Tuning a minibinder against the acetylase RimI

The starting design is a 67-residue minibinder that lays a short strand alongside a strand of its target and rests a helix against a neighboring target helix. The target is RimI, the ribosomal protein S18 acetylase, from Actinomycetes. Nothing here comes from a binding experiment: every structure and every outcome is computed.

Target sequence: MSDQIIDVFKADRLDAAARLFVSVFNAEPWNDRWSEASVRARLADVVATPGFVGVALQAGQDLHGFAIGHTEQWFTGRHFLLQEMCVRTDLQRQGVGAALLDALEARLVDVEQIYLLTEQDGAARRGAAQRFYERCGFRAARRTGVMTKRIPPMP

Starting binder: MFKFIIRRGDSDSLRAVTLILRYGRGQVSEEELEEFLKELEKKSPEEAKEARKQNEEYMKELKELRQ

Predicted structure:
Amino acid sequence: MSDQIIDVFKADRLDAAARLFVSVFNAEPWNDRWSEASVRARLADVVATPGFVGVALQAGQDLHGFAIGHTEQWFTGRHFLLQEMCVRTDLQRQGVGAALLDALEARLVDVEQIYLLTEQDGAARRGAAQRFYERCGFRAARRTGVMTKRIPPMP
Amino acid sequence: MFKFIIRRGDSDSLRAVTLILRYGRGQVSEEELEEFLKELEKKSPEEAKEARKQNEEYMKELKELRQ
Repeated sequence: MSDQIIDVFKADRLDAAARLFVSVFNAEPWNDRWSEASVRARLADVVATPGFVGVALQAGQDLHGFAIGHTEQWFTGRHFLLQEMCVRTDLQRQGVGAALLDALEARLVDVEQIYLLTEQDGAARRGAAQRFYERCGFRAARRTGVMTKRIPPMP
Repeated sequence: MFKFIIRRGDSDSLRAVTLILRYGRGQVSEEELEEFLKELEKKSPEEAKEARKQNEEYMKELKELRQ
């Protein structure tokens, strides 16, 4: 019944964002093991990144969703890396995520593309995250990929 | 600073905000937006009035930003 407002993601919302993130990503289907402290640290790093842009769906002092990332200068124009995208579980599949992305895009200046890293091993069936982004106009990159190298723990 | 109101369980308020945002980016025509707002008015004059106000405020902020 209460109104929800899409507005700029501000640093004073980090605690509320961390609580939301944990409630979403520690549950099915993600099953992560975030503490609120570890999430807050990650989100604070994103907010402190040069070129930060973020939007949030607010309901009073609570957050019901957010999308955050930063712009990067490229030789053809600016690119935006979407670093975290989160919608409260009971509000998923109602168009809220798409509205947050539309609001985020409205705040991107001189940005020619958005990119993101998301789970791609929806093995027997495509992951819900991948399907959501595809409906929002994203496609898998054909000529670029992700390379990883493990750094062993220090003895 | 543009702000948008989305009411819980109200798909029309969510769609209104989506169309307004896309209209500001040139992805939805004025005709498409007006057609939606007219249909919304038939269902809920109060929501249509709110959506029109949000669109006006958003367009004003976009003009100021583009100057």

In the binder's strand, Phe4 and Ile6 make backbone hydrogen bonds with target Ile6 and Gln4. Along its helix, Leu14 and Leu21 supply nonpolar contact, while Arg22 and Arg25 meet an acidic patch formed by target Asp102 and Glu105. Each mutant is built on the best design so far and compared with it, and edited residues are always the binder's.

Leu21 lies against target Asp102 and Ala103. Is predicted binding worse or better with Leu21 to His?

Result: Worse. The mutant has no reliable modelled placement on the target. A polar ring may be a poor substitute for leucine beside the target's alanine.

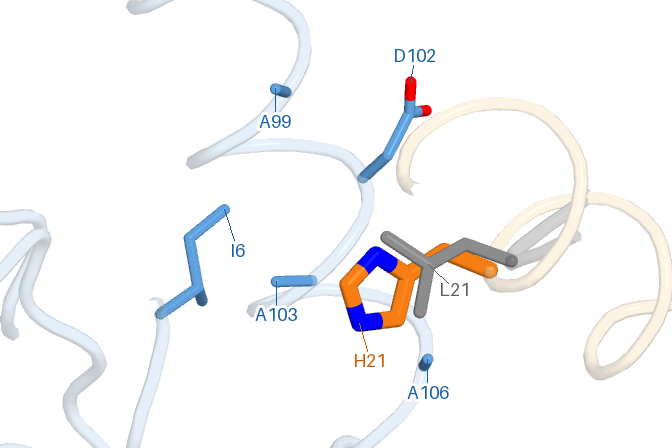
Leu21 to His, with the old side chain gray, the new one orange, and target residues including Asp102 and Ala103 blue. Here and below, any dashes link polar atoms that lie close in one sampled model; the text goes by what most predictions agree on, which may be fewer bonds.

Thr18 grazes target Ala99 and Asp102. What is the expected effect of Thr18 to Ala?

Result: Binding is likely impaired. No trustworthy bound structure emerges to explain why, though the loss of a hydroxyl near target Asp102 is one possibility.

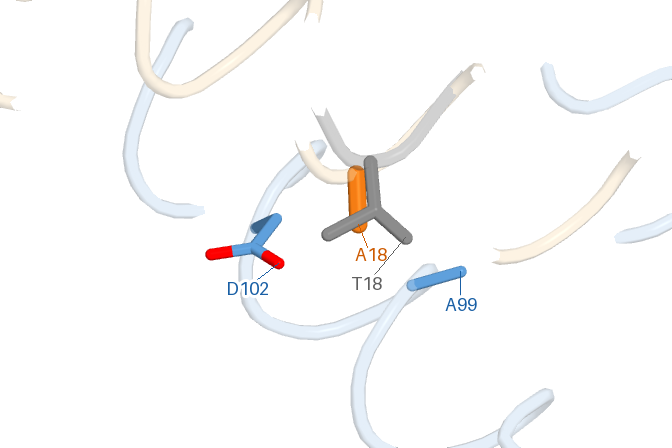
Thr18 to Ala beside target Ala99 and Asp102.

Binder Met1 brushes target Asp7 and Arg107, and Arg22 forms a salt bridge with target Asp102. Is predicted binding up, down or flat after Met1 to Thr plus Arg22 to Tyr?

Result: Flat, so the starting design stays. Thr1 and Tyr22 make only glancing contact, and binder Arg25 stops resting on target Glu105. The salt bridge from position 22 appears dispensable, at least in this pairing.

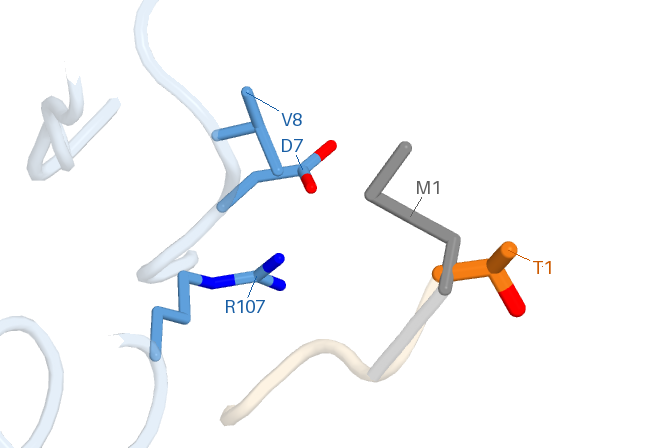
Met1 to Thr near target Asp7 and Arg107.

Binder Ile5 rests on target Asp3, while Val17 just reaches target Ile6. Is there any benefit from Ile5 to Val with Val17 to Gln?

Result: None; the pair is a predicted liability. The binder cannot be placed with confidence. Both edits reduce nonpolar character at the interface, and either could be responsible.

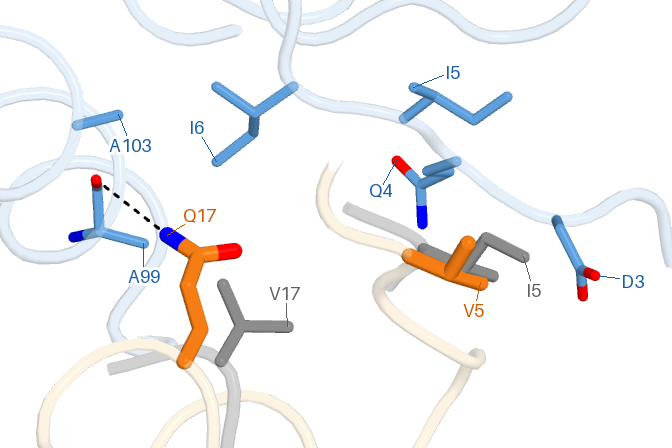
Ile5 to Val and Val17 to Gln, with target residues including Asp3 and Ile6.

Arg7, in the loop after the binder's strand, forms a salt bridge with target Asp3. Ser11, early in the helix, has no lasting target contact. Do Arg7 to Pro and Ser11 to Pro make a weaker binder?

Result: Not weaker; it is predicted to be far stronger, and both edits carry forward. Pro7 only skims target Asp3, and Pro11 target Gln94, but nearby contacts shift. Binder Arg8 now lies against target Met1, gains a backbone hydrogen bond to target Asp3, and is no longer close to the like charge of target Arg88. Binder Ile6 moves its packing from target Ile6 to Gln4 and gives up a hydrogen bond to the latter. Proline restricts the backbone, so the edits may hold this region in a shape that suits the target, though neither can be credited alone.

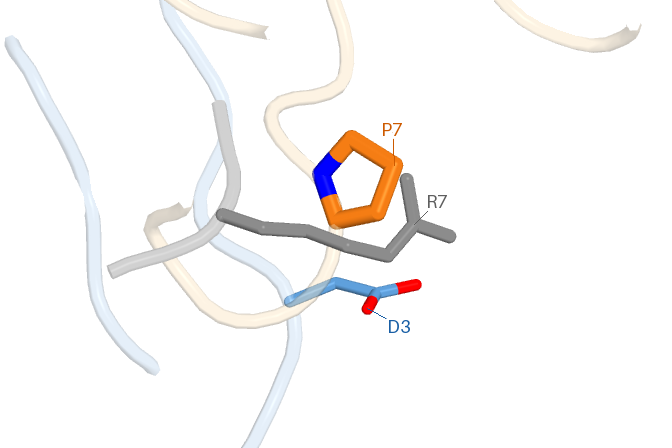
Arg7 to Pro beside target Asp3.

In this new best design, Arg8 engages target Met1 and Asp3. Is predicted binding worse or better with Arg8 to Met?

Result: Far worse. Met8 settles against target Gln4 and His64 instead, and binder Ile6 reverts to its earlier contacts. Arginine seems to help maintain the loop's hold on the start of the target chain.

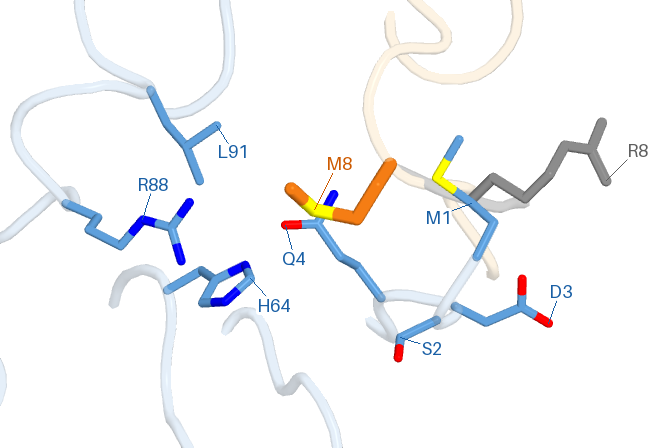
Arg8 to Met among target Met1, Asp3, Gln4 and His64.

Pro7 lightly touches target Asp3, and Arg22 pairs with target Asp102. What should we expect from Pro7 to Asp with Arg22 to Trp?

Result: Binding is likely much impaired, and no dependable complex is modelled. Aspartate could loosen the loop and repel target Asp3, while tryptophan adds bulk and removes a salt bridge. Their effects cannot be separated.

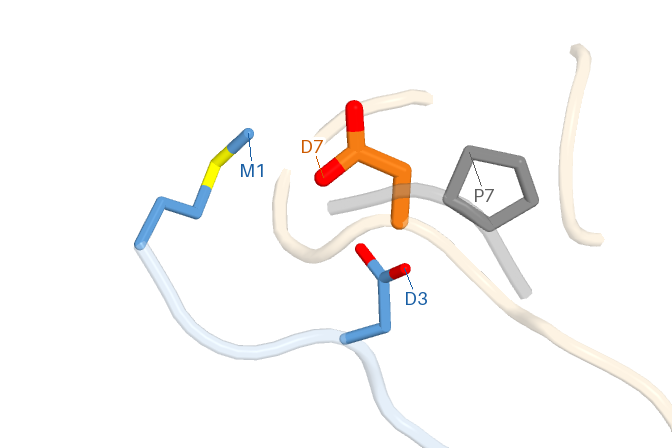
Pro7 to Asp near target Met1 and Asp3.

Binder Ile5 and Arg8 both contact target Asp3, with Arg8 also leaning on target Met1. Does predicted binding go up, down or stay flat after Ile5 to Phe plus Arg8 to Met?

Result: Sharply down. Phe5 lies on target Ile5, while Met8 touches target Met1, Gln4 and His64 and makes a backbone hydrogen bond with Ser2. Both positions lose their contact with target Asp3. Methionine was already costly alone, so this says little about phenylalanine.

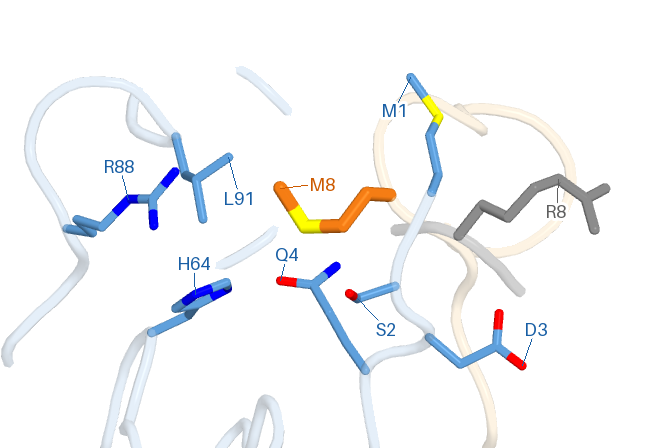
Arg8 to Met with target Met1, Ser2, Gln4 and His64.

Phe2 has only faint contact with target Arg107, and Leu21 sits on target Asp102 and Ala103. Is anything gained from Phe2 to Leu with Leu21 to Met?

Result: No, predicted binding suffers. Leu2 grazes target Ile6 and Arg107, Met21 adds target Ala99 to its neighbors, and binder Arg25 gains packing against target Asp102. These contacts do not explain the decline.

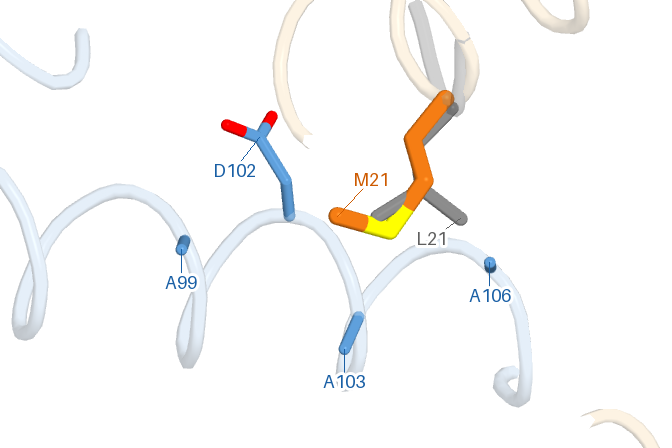
Leu21 to Met against target Ala99, Asp102 and Ala103.

Leu14 covers target Gly95, Val96 and Ala99. Arg25 forms salt bridges with target Asp102 and Glu105 and a hydrogen bond to the Asp102 backbone. Do Leu14 to Phe and Arg25 to Leu weaken the binder?

Result: Yes, it is predicted to be much weaker. Phe14 keeps the same neighbors, and Leu25 lies against target Asp102, Glu105 and Ala106. Despite extra packing elsewhere, leaving those acids beside a greasy side chain is a plausible cost, although the larger Phe14 may contribute.

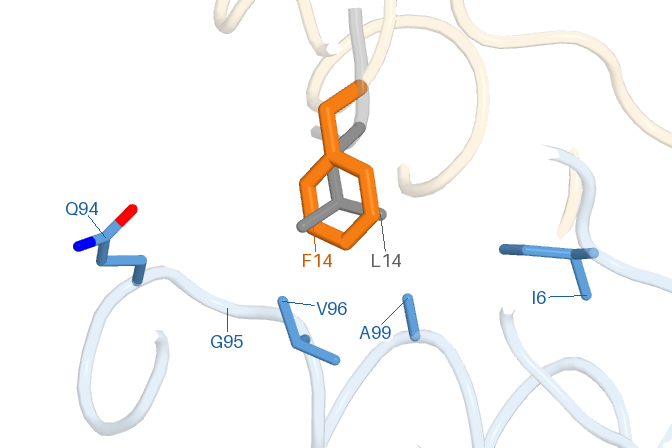
Leu14 to Phe over target Gly95, Val96 and Ala99.

Binder Met1 skims target Arg107, while Leu21 meets target Asp102 and Ala103. Is modelled binding worse or better with Met1 to Phe and Leu21 to Phe?

Result: Far worse. Phe1 finds no steady partner, while Phe21 and binder Tyr58 both gain contact with target Ala106. The ring at position 21 may alter how the helices fit together, but the contacts leave the cause open.

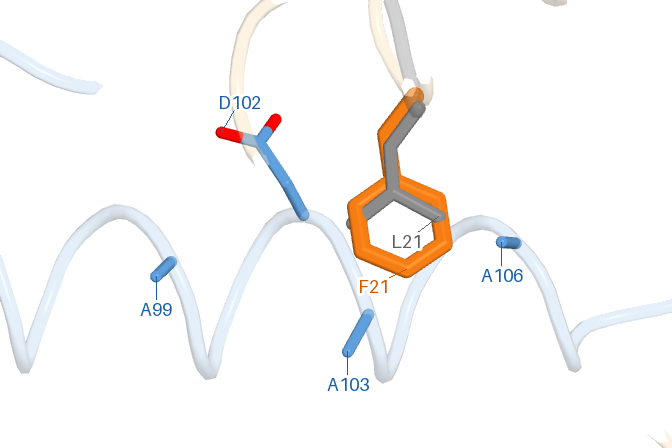
Leu21 to Phe beside target Asp102, Ala103 and Ala106.

Phe4 pairs through its backbone with target Ile6, and Arg25 bridges target Asp102 and Glu105. What is the expected outcome of Phe4 to Leu with Arg25 to Leu?

Result: Binding is likely impaired. Leu4 keeps the backbone bond, but Leu25 again replaces salt bridges with simple packing. Binder Leu14 loses its patch on the target while binder Leu65 reaches target Arg107 and Val109, which suggests that the binder has shifted.

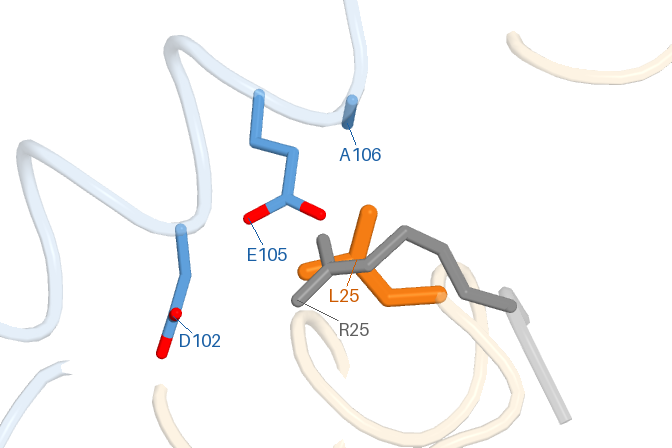
Arg25 to Leu facing target Asp102, Glu105 and Ala106.

Lys3 lies along target Ile5 and forms a salt bridge with target Asp7, while Pro7 brushes target Asp3. Is predicted binding up, down or flat after Lys3 to Arg and Pro7 to Gly?

Result: Far down, with no convincing bound arrangement. Arginine preserves the charge, so suspicion falls on glycine's flexibility, though this mutant does not isolate it.

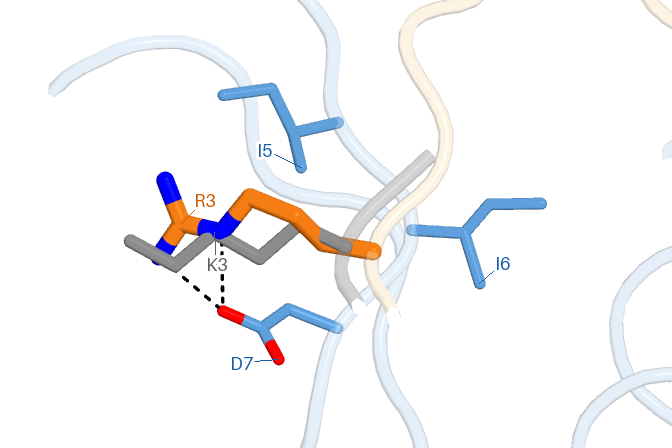
Lys3 to Arg near target Ile5 and Asp7.

Phe4's contact with the target is its backbone hydrogen bond to Ile6. Is there any benefit from Phe4 to His alone?

Result: None; it is a large predicted liability, and the binder's position becomes uncertain. Histidine could make the same backbone bond, so that contact offers no explanation. Perhaps the nonpolar ring helps support the binder's own strand.

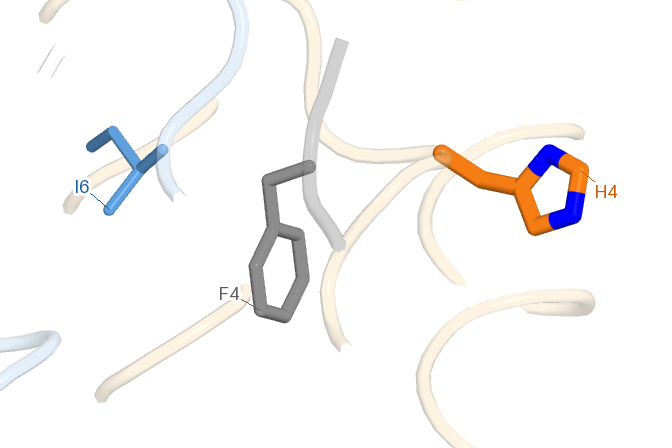
Phe4 to His beside target Ile6.

Thr18 still makes only light contact with target Ala99 and Asp102. Does Thr18 to Ser make a weaker binder?

Result: Not weaker; it is predicted to be stronger, and the edit is kept. Ser18 nestles against target Ala99 and hydrogen-bonds to Asp102. Given that alanine hurt the starting design, the hydroxyl probably matters, and shedding threonine's methyl may let it reach the acid.

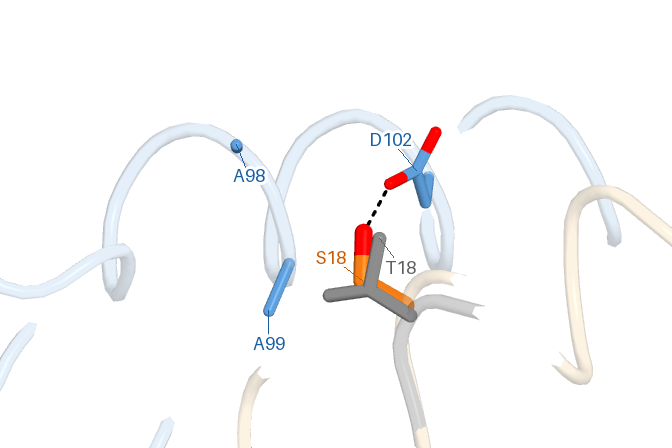
Thr18 to Ser with target Ala98, Ala99 and Asp102.

Phe4 and Arg8 make backbone hydrogen bonds to target Ile6 and Asp3 respectively, and Arg8 also rests on target Met1. Is predicted binding worse or better with Phe4 to Met and Arg8 to Ser?

Result: Far worse. Both hydrogen bonds survive, but the short serine loses target Met1. The side chains seem to matter beyond those bonds, though either edit could be to blame.

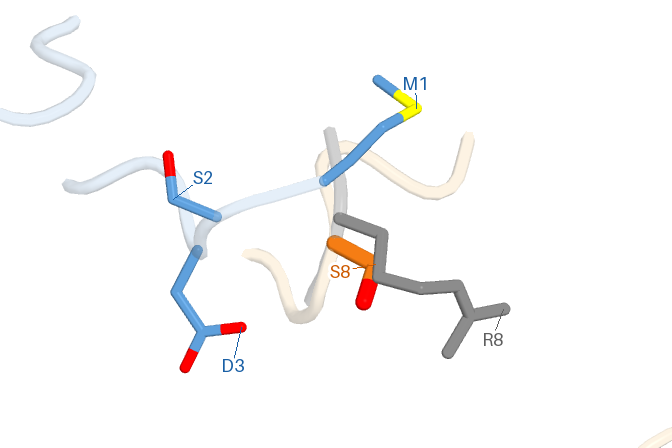
Arg8 to Ser near target Met1, Ser2 and Asp3.

The best design overall carries Arg7 to Pro, Ser11 to Pro and Thr18 to Ser. It is predicted to bind far better than the start, with a confidently modelled interface.

Final binder: MFKFIIPRGDPDSLRAVSLILRYGRGQVSEEELEEFLKELEKKSPEEAKEARKQNEEYMKELKELRQ

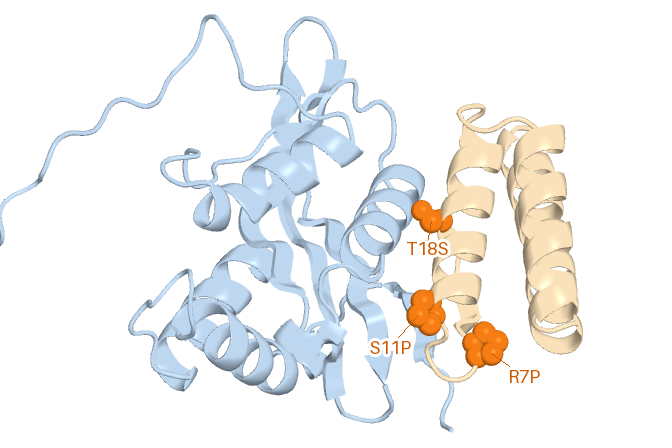
The final complex, with the target pale blue, the binder pale orange, and side chains that differ from the start as orange spheres.

The predictions favor a binder that holds both the target's opening strand and its nearby helix. On the strand side, binder Phe4 and Ile6 provide backbone pairing, Lys3 lies against target Ile5 and Asp7, and binder Ile5 meets target Asp3. They favor prolines at positions 7 and 11 together, with arginine at 8 reaching target Met1 and Asp3. On the helix side, they favor leucines at 14 and 21, a small hydroxyl at 18 for target Asp102, and arginine at 25 for the acidic patch. Arg22 joins that patch but looks more replaceable.

The clearest things to avoid are histidine at 4 or 21, methionine at 8 and alanine at 18, each of which lowers predicted binding by itself. Paired edits also argue, less directly, against replacing Pro7, putting methionine or phenylalanine at 21, or trading the charge at 25 for a nonpolar side chain.